Mutating a nanobody against a plant longin domain

The surface this nanobody covers is a stretch of β-strand flanked by a loop and helices, where hydrophobic side chains lie among arginines. It belongs to a longin domain-containing protein from campanulids.

Target sequence: MVKLTIVGRVSDGLPLAKGPRYVDEENHNFAIYKQQGEFILQEISREALPPLRMIIRVDHHCLSYMVENGICFITLCDSSYPRKLAFHYLQDLQKEFEKFERSLIDKITKPYSFVKFGNSVFEVI

Starting nanobody: QVQLQESGGGSVQAGGSLRLSCVASGSTSNIELMDWYRQAPGKQRELVAGITRAGKAGYGDFVKGRFTISRDNAKNTVYLQMDSLKPEDTAVYYCAAGRQEGDIIELGYWGHGTQVTVSS

Modelled complex:
């Protein structure tokens, strides 16, 4: 099961959107997953992690990410979640992200403020 | 199948240095990424440093400048030189390896960890 997804800008490590917005564990587990995804985004921005497709398997979950055109798509799921489904999901997100004008994205300066993407994409997919 | 063995941990006083080593064995021909992670009690595992087969190194923000990662591809070994150690560096340090299959790197091979303890 996909538990958390983050979409972020690689150039400065800024998280733009997350989903699902209202389907979460109570506070503690969600905060840990969010922190892990934000950390991965920052490590990609600092070039400590490569800007390509990667699966990081830790404990009983994995983080899968892909980078396309300076945008990182990160999802956290159970360790048993099929890798093909994880990357298909990330590719679908990337296709939806490309429907928005780049000039809109470039003006974003606050974390998680790309609300239009979060509301329309994560609730449909 | 890849197996990783860390060594070089121990106890040191603040300001001191340690050098960690990690040797990979088994099916090592397609290991692209070798990383060091650490985990202190009650904290999540965090990236300390990583290095590609080509030698490109990256560091976690909080340890950059004090630690140096290096790699000997002929020996399938990665090293972490840790200088100017602080008590907050106390953790179990884990070696991790990422194999490349096609266009995906899967970081799923972990060592058992080596304890680093820094006393004030």
């Amino acid at each position: 099961m996909v538990k958390l997804t983050i979409v972020g800008r690689v150039s400065d490590g800024l998280p733009l959107a997350k989903g699902p917005r209202y389907v979460d564990e109570e506070n503690h587990n969600f905060a840990i997953y969010k922190q892990q995804g934000e950390f991965i985004l920052q490590e990609i921005s600092r070039e400590a992690l490569p800007p390509l497709r990667m699966i990081i398997r830790v404990d009983h979950h994995c983080l899968s990410y892909m980078v396309e055109n300076g945008i990182c798509f990160i999802t956290l799921c159970d360790s048993s979640y099929p890798r093909k489904l994880a990357f298909h999901y990330l590719q679908d997100l990337q296709k939806e992200f490309e429907k928005f004008e780049r000039s809109l994205i470039d003006k974003i300066t606050k974390p998680y403020s790309f609300v239009k993407f979060g509301n329309s994409v994560f609730e449909v997919i | 199948q890849v197996q990783l063995q860390e060594s070089g941990g121990g106890s040191v006083q603040a300001g001191g240095s340690l050098r960690l080593s990690c040797v990979a064995s088994g099916s090592t021909s397609n290991i692209e990424l070798m990383d060091w992670y650490r985990q202190a009690p009650g904290k999540q595992r965090e990236l300390v440093a990583g290095i590609t087969r080509a030698g490109k190194a990256g560091y976690g923000d909080f340890v950059k400048g004090r630690f140096t990662i290096s790699r000997d591809n002929a020996k399938n070994t990665v090293y972490l030189q840790m200088d100017s150690l602080k008590p907050e560096d106390t953790a179990v340090y884990y070696c991790a390896a990422g194999r490349q299959e096609g266009d995906i790197i899967e970081l799923g091979y972990w060592g058992h960890g080596t304890q680093v303890t820094v006393s004030s």

Residues are numbered sequentially along each chain, not by an antibody scheme. All structures and binding outcomes here are computed, not measured.

At the start, the binder's CDR3 runs along the target strand, with I105 and L107 making backbone hydrogen bonds to target R53, I55 and R57. Binder framework residues meet the neighbouring helix and loop. Each step mutates the working design, the best so far, and is compared with it.

With Y59F, does the binder hold onto the target as well as before? Yes, it is predicted to hold about as well. In CDR2, Y59 only grazes target E43, R46 and A48, and phenylalanine still grazes E43 and A48. The hydroxyl seems to contribute little, and the working design stays unchanged.

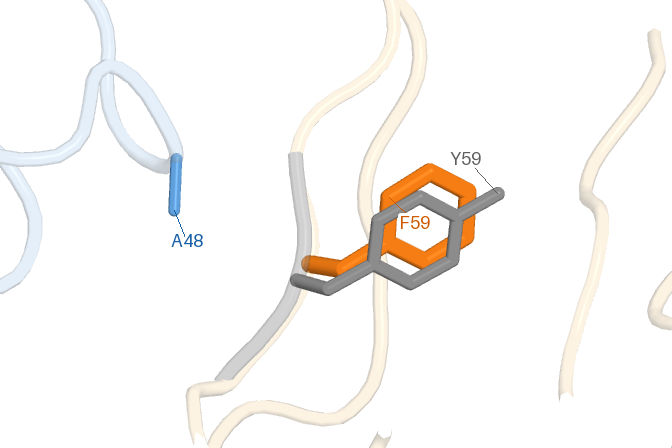
Y59F beside target A48, with the old side chain gray, the new one orange and target residues blue. In every panel, a dashed line is a polar contact in that particular model; the text goes by what most predictions agree on, which may be fewer bonds.

Could L107P/G108Y boost affinity? No, predicted binding falls sharply, and no reliable complex emerges. Binder L107 had rested against target M54 and I56 while hydrogen-bonding to the backbone of I55 and R57, and binder G108 had brushed R57. Proline lacks the amide hydrogen used in strand pairing, and tyrosine may crowd the site, so either could be responsible.

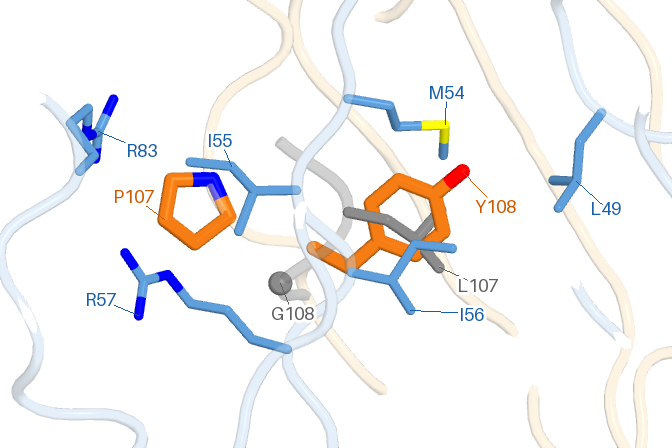
L107P/G108Y laid onto the earlier pose, near target M54, I55, I56 and R57.

Does Y59F/I104F strengthen or weaken the modelled complex? It strengthens it. Binder F104 keeps the isoleucine's contacts with target R53, I55 and F87 and also reaches R83, while F59 remains peripheral. Since Y59F alone made little difference, the gain probably comes from I104F, whose flat ring suits a patch of hydrophobic and arginine side chains. Both mutations enter the working design.

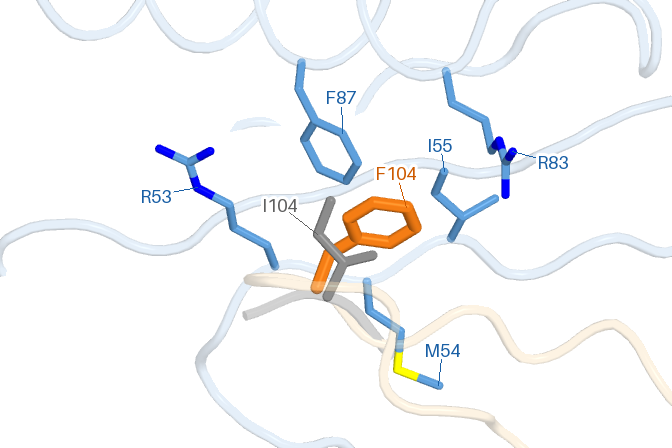
I104F among target R53, I55, R83 and F87.

Does F104E undermine what the working design does well? Yes, predicted binding drops steeply, leaving no dependable pose. Glutamate might seem a match for target R53 and R83, but the ring it replaces also covers I55 and F87. A charge is probably a poor substitute against those nonpolar groups.

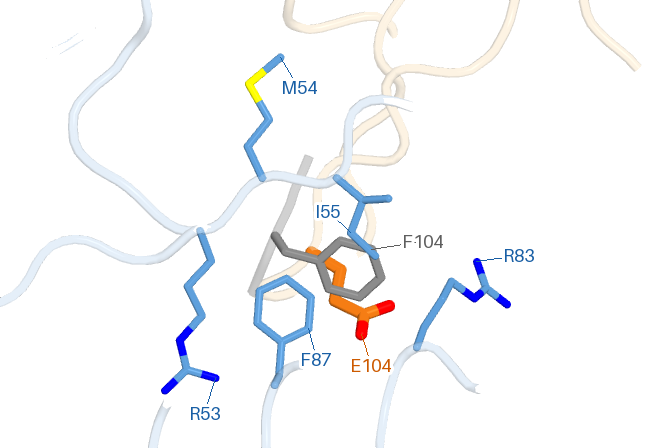
F104E laid onto the earlier pose, near target R53, I55, R83 and F87.

Is D103L/I105V better, worse or a tie? Worse, by prediction. Binder D103 forms a salt bridge with target R53, which leucine hardly reaches. Binder V105 keeps the backbone bonds but contacts target M54 instead of L52. Binder L107 loses M54, while L33 gains target P50. The missing salt bridge is a plausible cause, though neither mutation is tested alone.

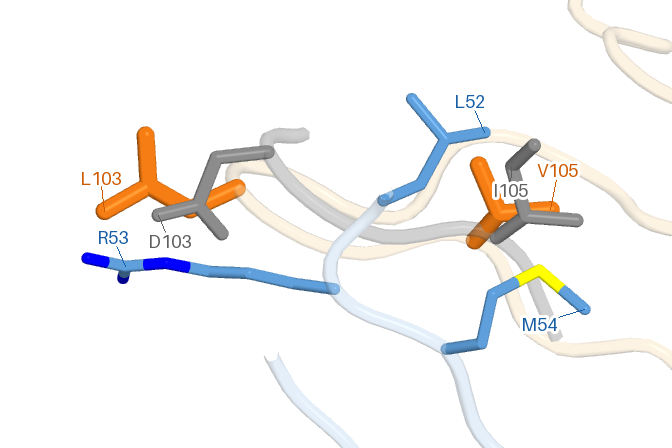
D103L/I105V beside target L52, R53 and M54.

Does E106Y give the target a stronger partner? Yes, a stronger one is predicted. Binder E106 lies against target I55 and R57 and forms salt bridges with R57 and R83. Tyrosine gives up those bridges but lies against all three residues, and binder E46 picks up a contact with target F39. A broad ring against arginines and isoleucine apparently outweighs the charge pairing. E106Y joins the working design.

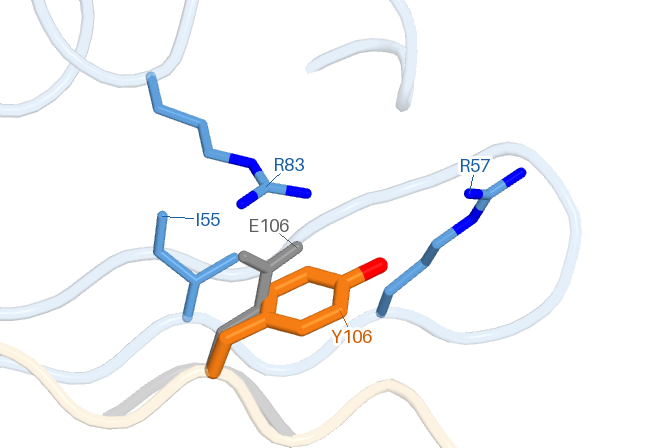
E106Y against target I55, R57 and R83.

With L33W, does the binder hold on as well as before? No, it is expected to hold far less well, and its placement becomes uncertain. In CDR1, L33 touches target M54. The large, rigid tryptophan may not fit there.

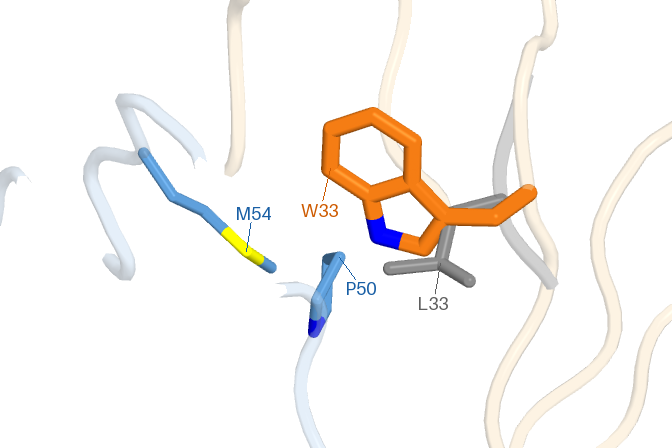
L33W laid onto the earlier pose, near target P50 and M54.

Could F104Y/Y106I boost affinity? No, the prediction is a large loss. Binder Y104 retains target R53 and F87 but loses I55, while I106 touches the same I55, R57 and R83 as the tyrosine did. The added hydroxyl may shift the ring at 104, or isoleucine may cover its patch less fully. The contacts alone do not explain so large a drop.

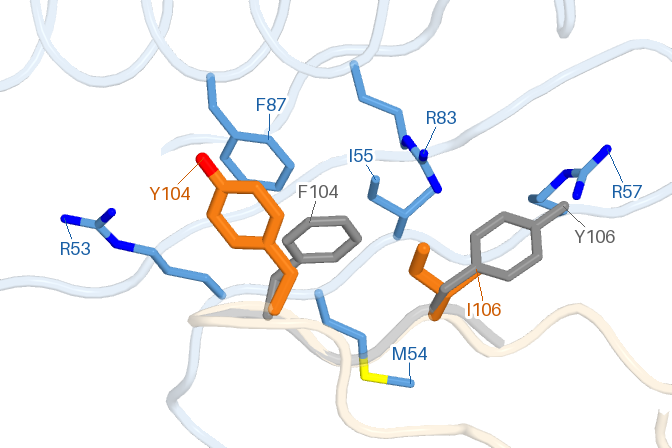
F104Y/Y106I among target R53, I55, R57, R83 and F87.

Does I105L strengthen or weaken the modelled complex? It weakens it greatly, and no trustworthy arrangement is found. Binder I105 sits against target L52 and pairs its backbone with R53 and I55. Leucine is the same size but branches farther from the backbone, so shape, or isoleucine's preference for strands, may be what matters.

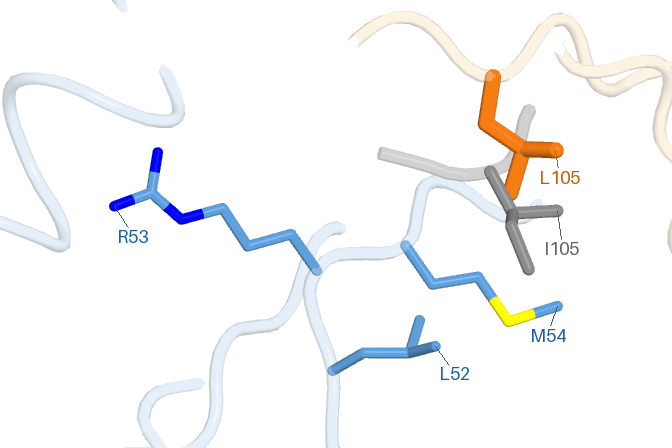
I105L laid onto the earlier pose, near target L52, R53 and M54.

Does I105F undermine the working design? Yes, severely in the prediction, again without a convincing pose. Phenylalanine is bulkier than isoleucine and, like leucine, lacks its β-branch. This supports the inference that the site beside target L52 needs more than hydrophobicity.

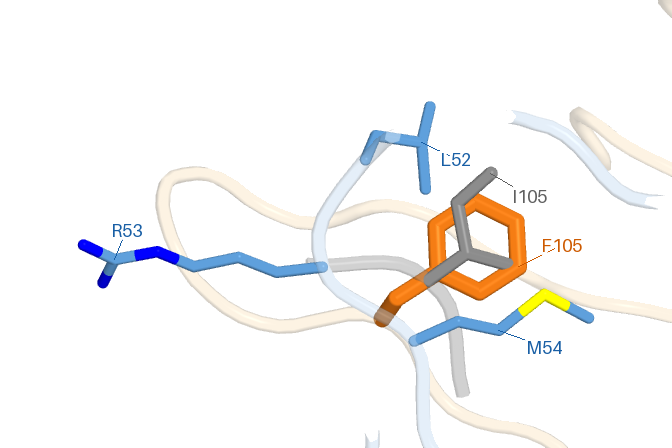
I105F laid onto the earlier pose, near target L52, R53 and M54.

Is F104I better, worse or a tie? It is computed to be much worse, with no reliable docking. The mutation removes the binder's ring from target R53, I55 and F87. Isoleucine did support a pose in the starting design, so its effect may depend on later changes such as E106Y, though the contacts do not show how.

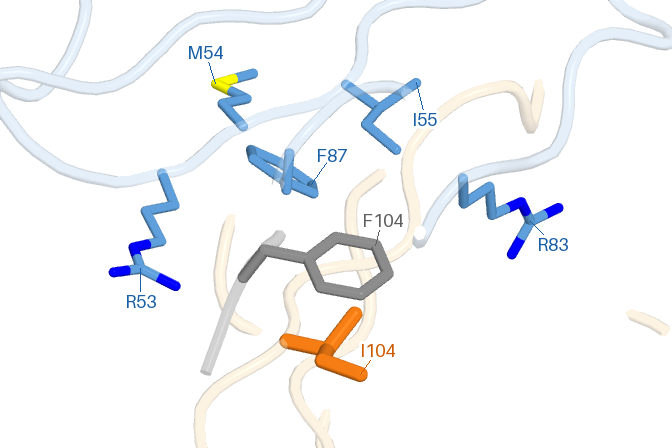
F104I laid onto the earlier pose, near target R53, I55, R83 and F87.

Does E101D/Y106V give the target a stronger partner? No, a far weaker one is predicted. Binder D101 preserves the glutamate's salt bridge with target R83, but V106 reaches only R57, losing I55 and R83. That points toward the smaller side chain at 106, without ruling out an effect of E101D.

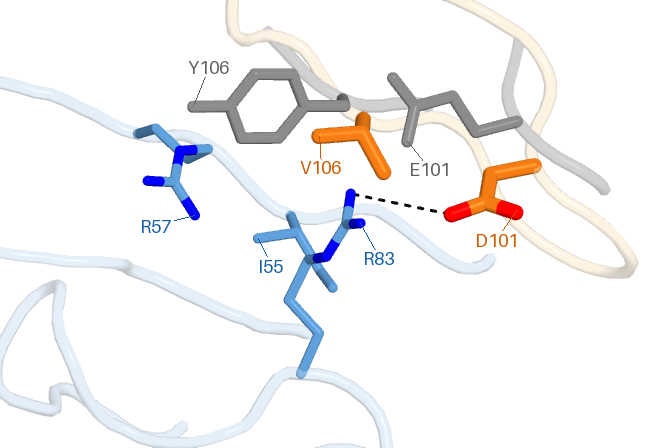
E101D/Y106V near target I55, R57 and R83.

With D103G/Y106T, does the binder hold on as well as before? No, its predicted grip is much weaker. Binder G103 cannot form the salt bridge with target R53, and T106, like valine, keeps only R57. Binder E46 also loses target F39. Both mutations strip away contacts, so their shares of the loss cannot be separated.

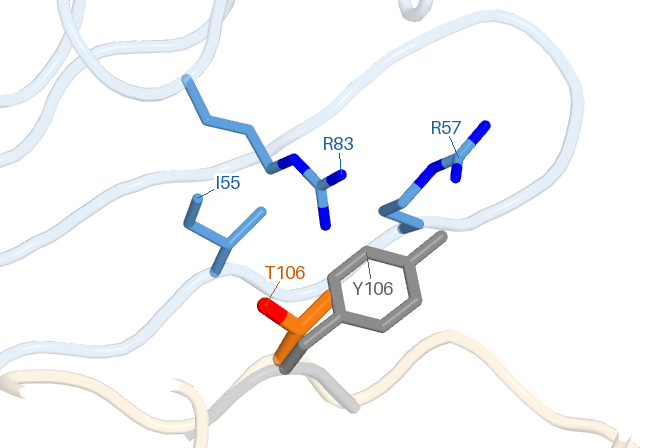
Y106T beside target I55, R57 and R83.

Could G58L boost affinity? No, it is predicted to reduce binding. In CDR2, G58 skims target E47 and A48, and leucine makes firmer contact with A48. However, binder L47 loses target A48 and L49, and binder E46 loses F39. The added bulk seems to push the framework away from the target.

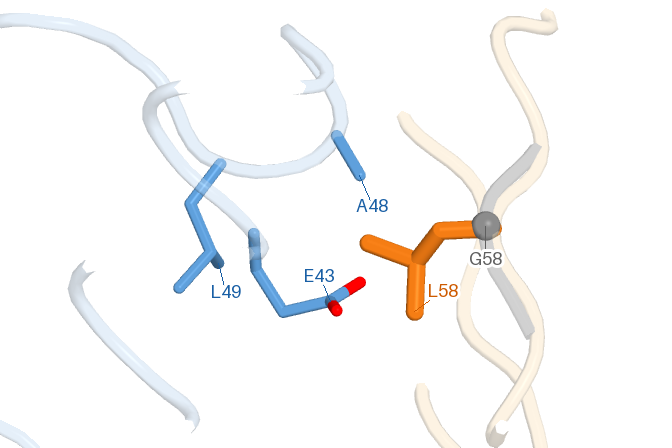
G58L near target E43, A48 and L49, with the old binder laid onto the new pose.

Does L33R strengthen or weaken the modelled complex? It strengthens it. Binder L33 rests on target M54, whereas arginine only lightly touches A48, L49, P50 and M54. Its flexible chain may fit where tryptophan's rigid ring apparently cannot, but these faint contacts do not explain the gain. L33R is carried into the working design.

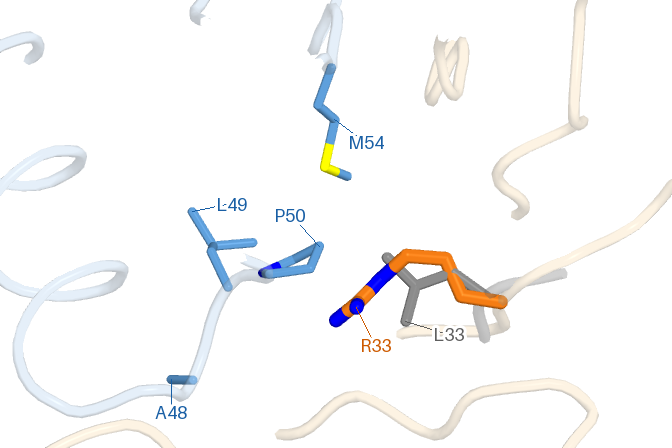
L33R near target A48, L49, P50 and M54.

Does G108D undermine the working design? Yes, predicted binding falls heavily, and the binder has no well-defined position. Binder G108 just brushes target R57, so an acid might look attractive. However, the earlier variant carrying tyrosine here, alongside L107P, also lost its pose. The loop may need glycine's small size or backbone freedom.

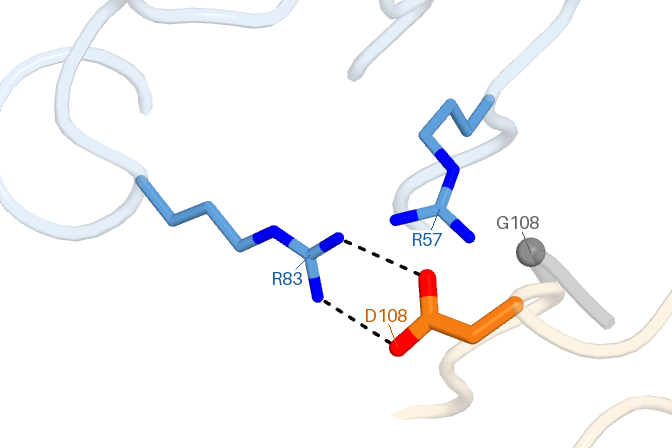
G108D near target R57 and R83.

The best design overall carries L33R/Y59F/I104F/E106Y. It is predicted to bind far better than the start, with a confidently modelled interface.

Final nanobody: QVQLQESGGGSVQAGGSLRLSCVASGSTSNIERMDWYRQAPGKQRELVAGITRAGKAGFGDFVKGRFTISRDNAKNTVYLQMDSLKPEDTAVYYCAAGRQEGDFIYLGYWGHGTQVTVSS

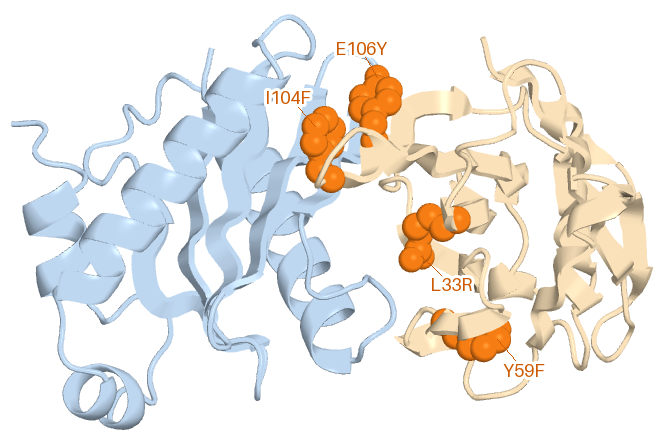
The final complex, with the target pale blue, the binder pale orange and side chains that differ from the start as orange spheres.

The predictions favor a binder whose CDR3 pairs with the target strand from R53 to R57. Binder I105 and L107 supply the backbone bonds and cover target L52, M54 and I56. Beside them, the preferred side chains are aromatic: phenylalanine at 104 against target R53, I55, R83 and F87, and tyrosine at 106 against I55, R57 and R83. Binder D103 and E101 add salt bridges to target R53 and R83 respectively.

The framework completes the modelled interface, with binder Q44 meeting target Q35 and Q36, L47 meeting A48 and L49, D61 meeting R46, and W110 meeting R57 and V58. Elsewhere on the binder, the predictions favor glycine at 58 and 108 and arginine at 33, while 59 accepts tyrosine or phenylalanine.

They disfavor glutamate or isoleucine at 104, leucine or phenylalanine at 105, tryptophan at 33, leucine at 58 and aspartate at 108. Proline at 107, smaller side chains at 106 and loss of the acid at 103 also look unfavorable, though each is seen only in paired mutations.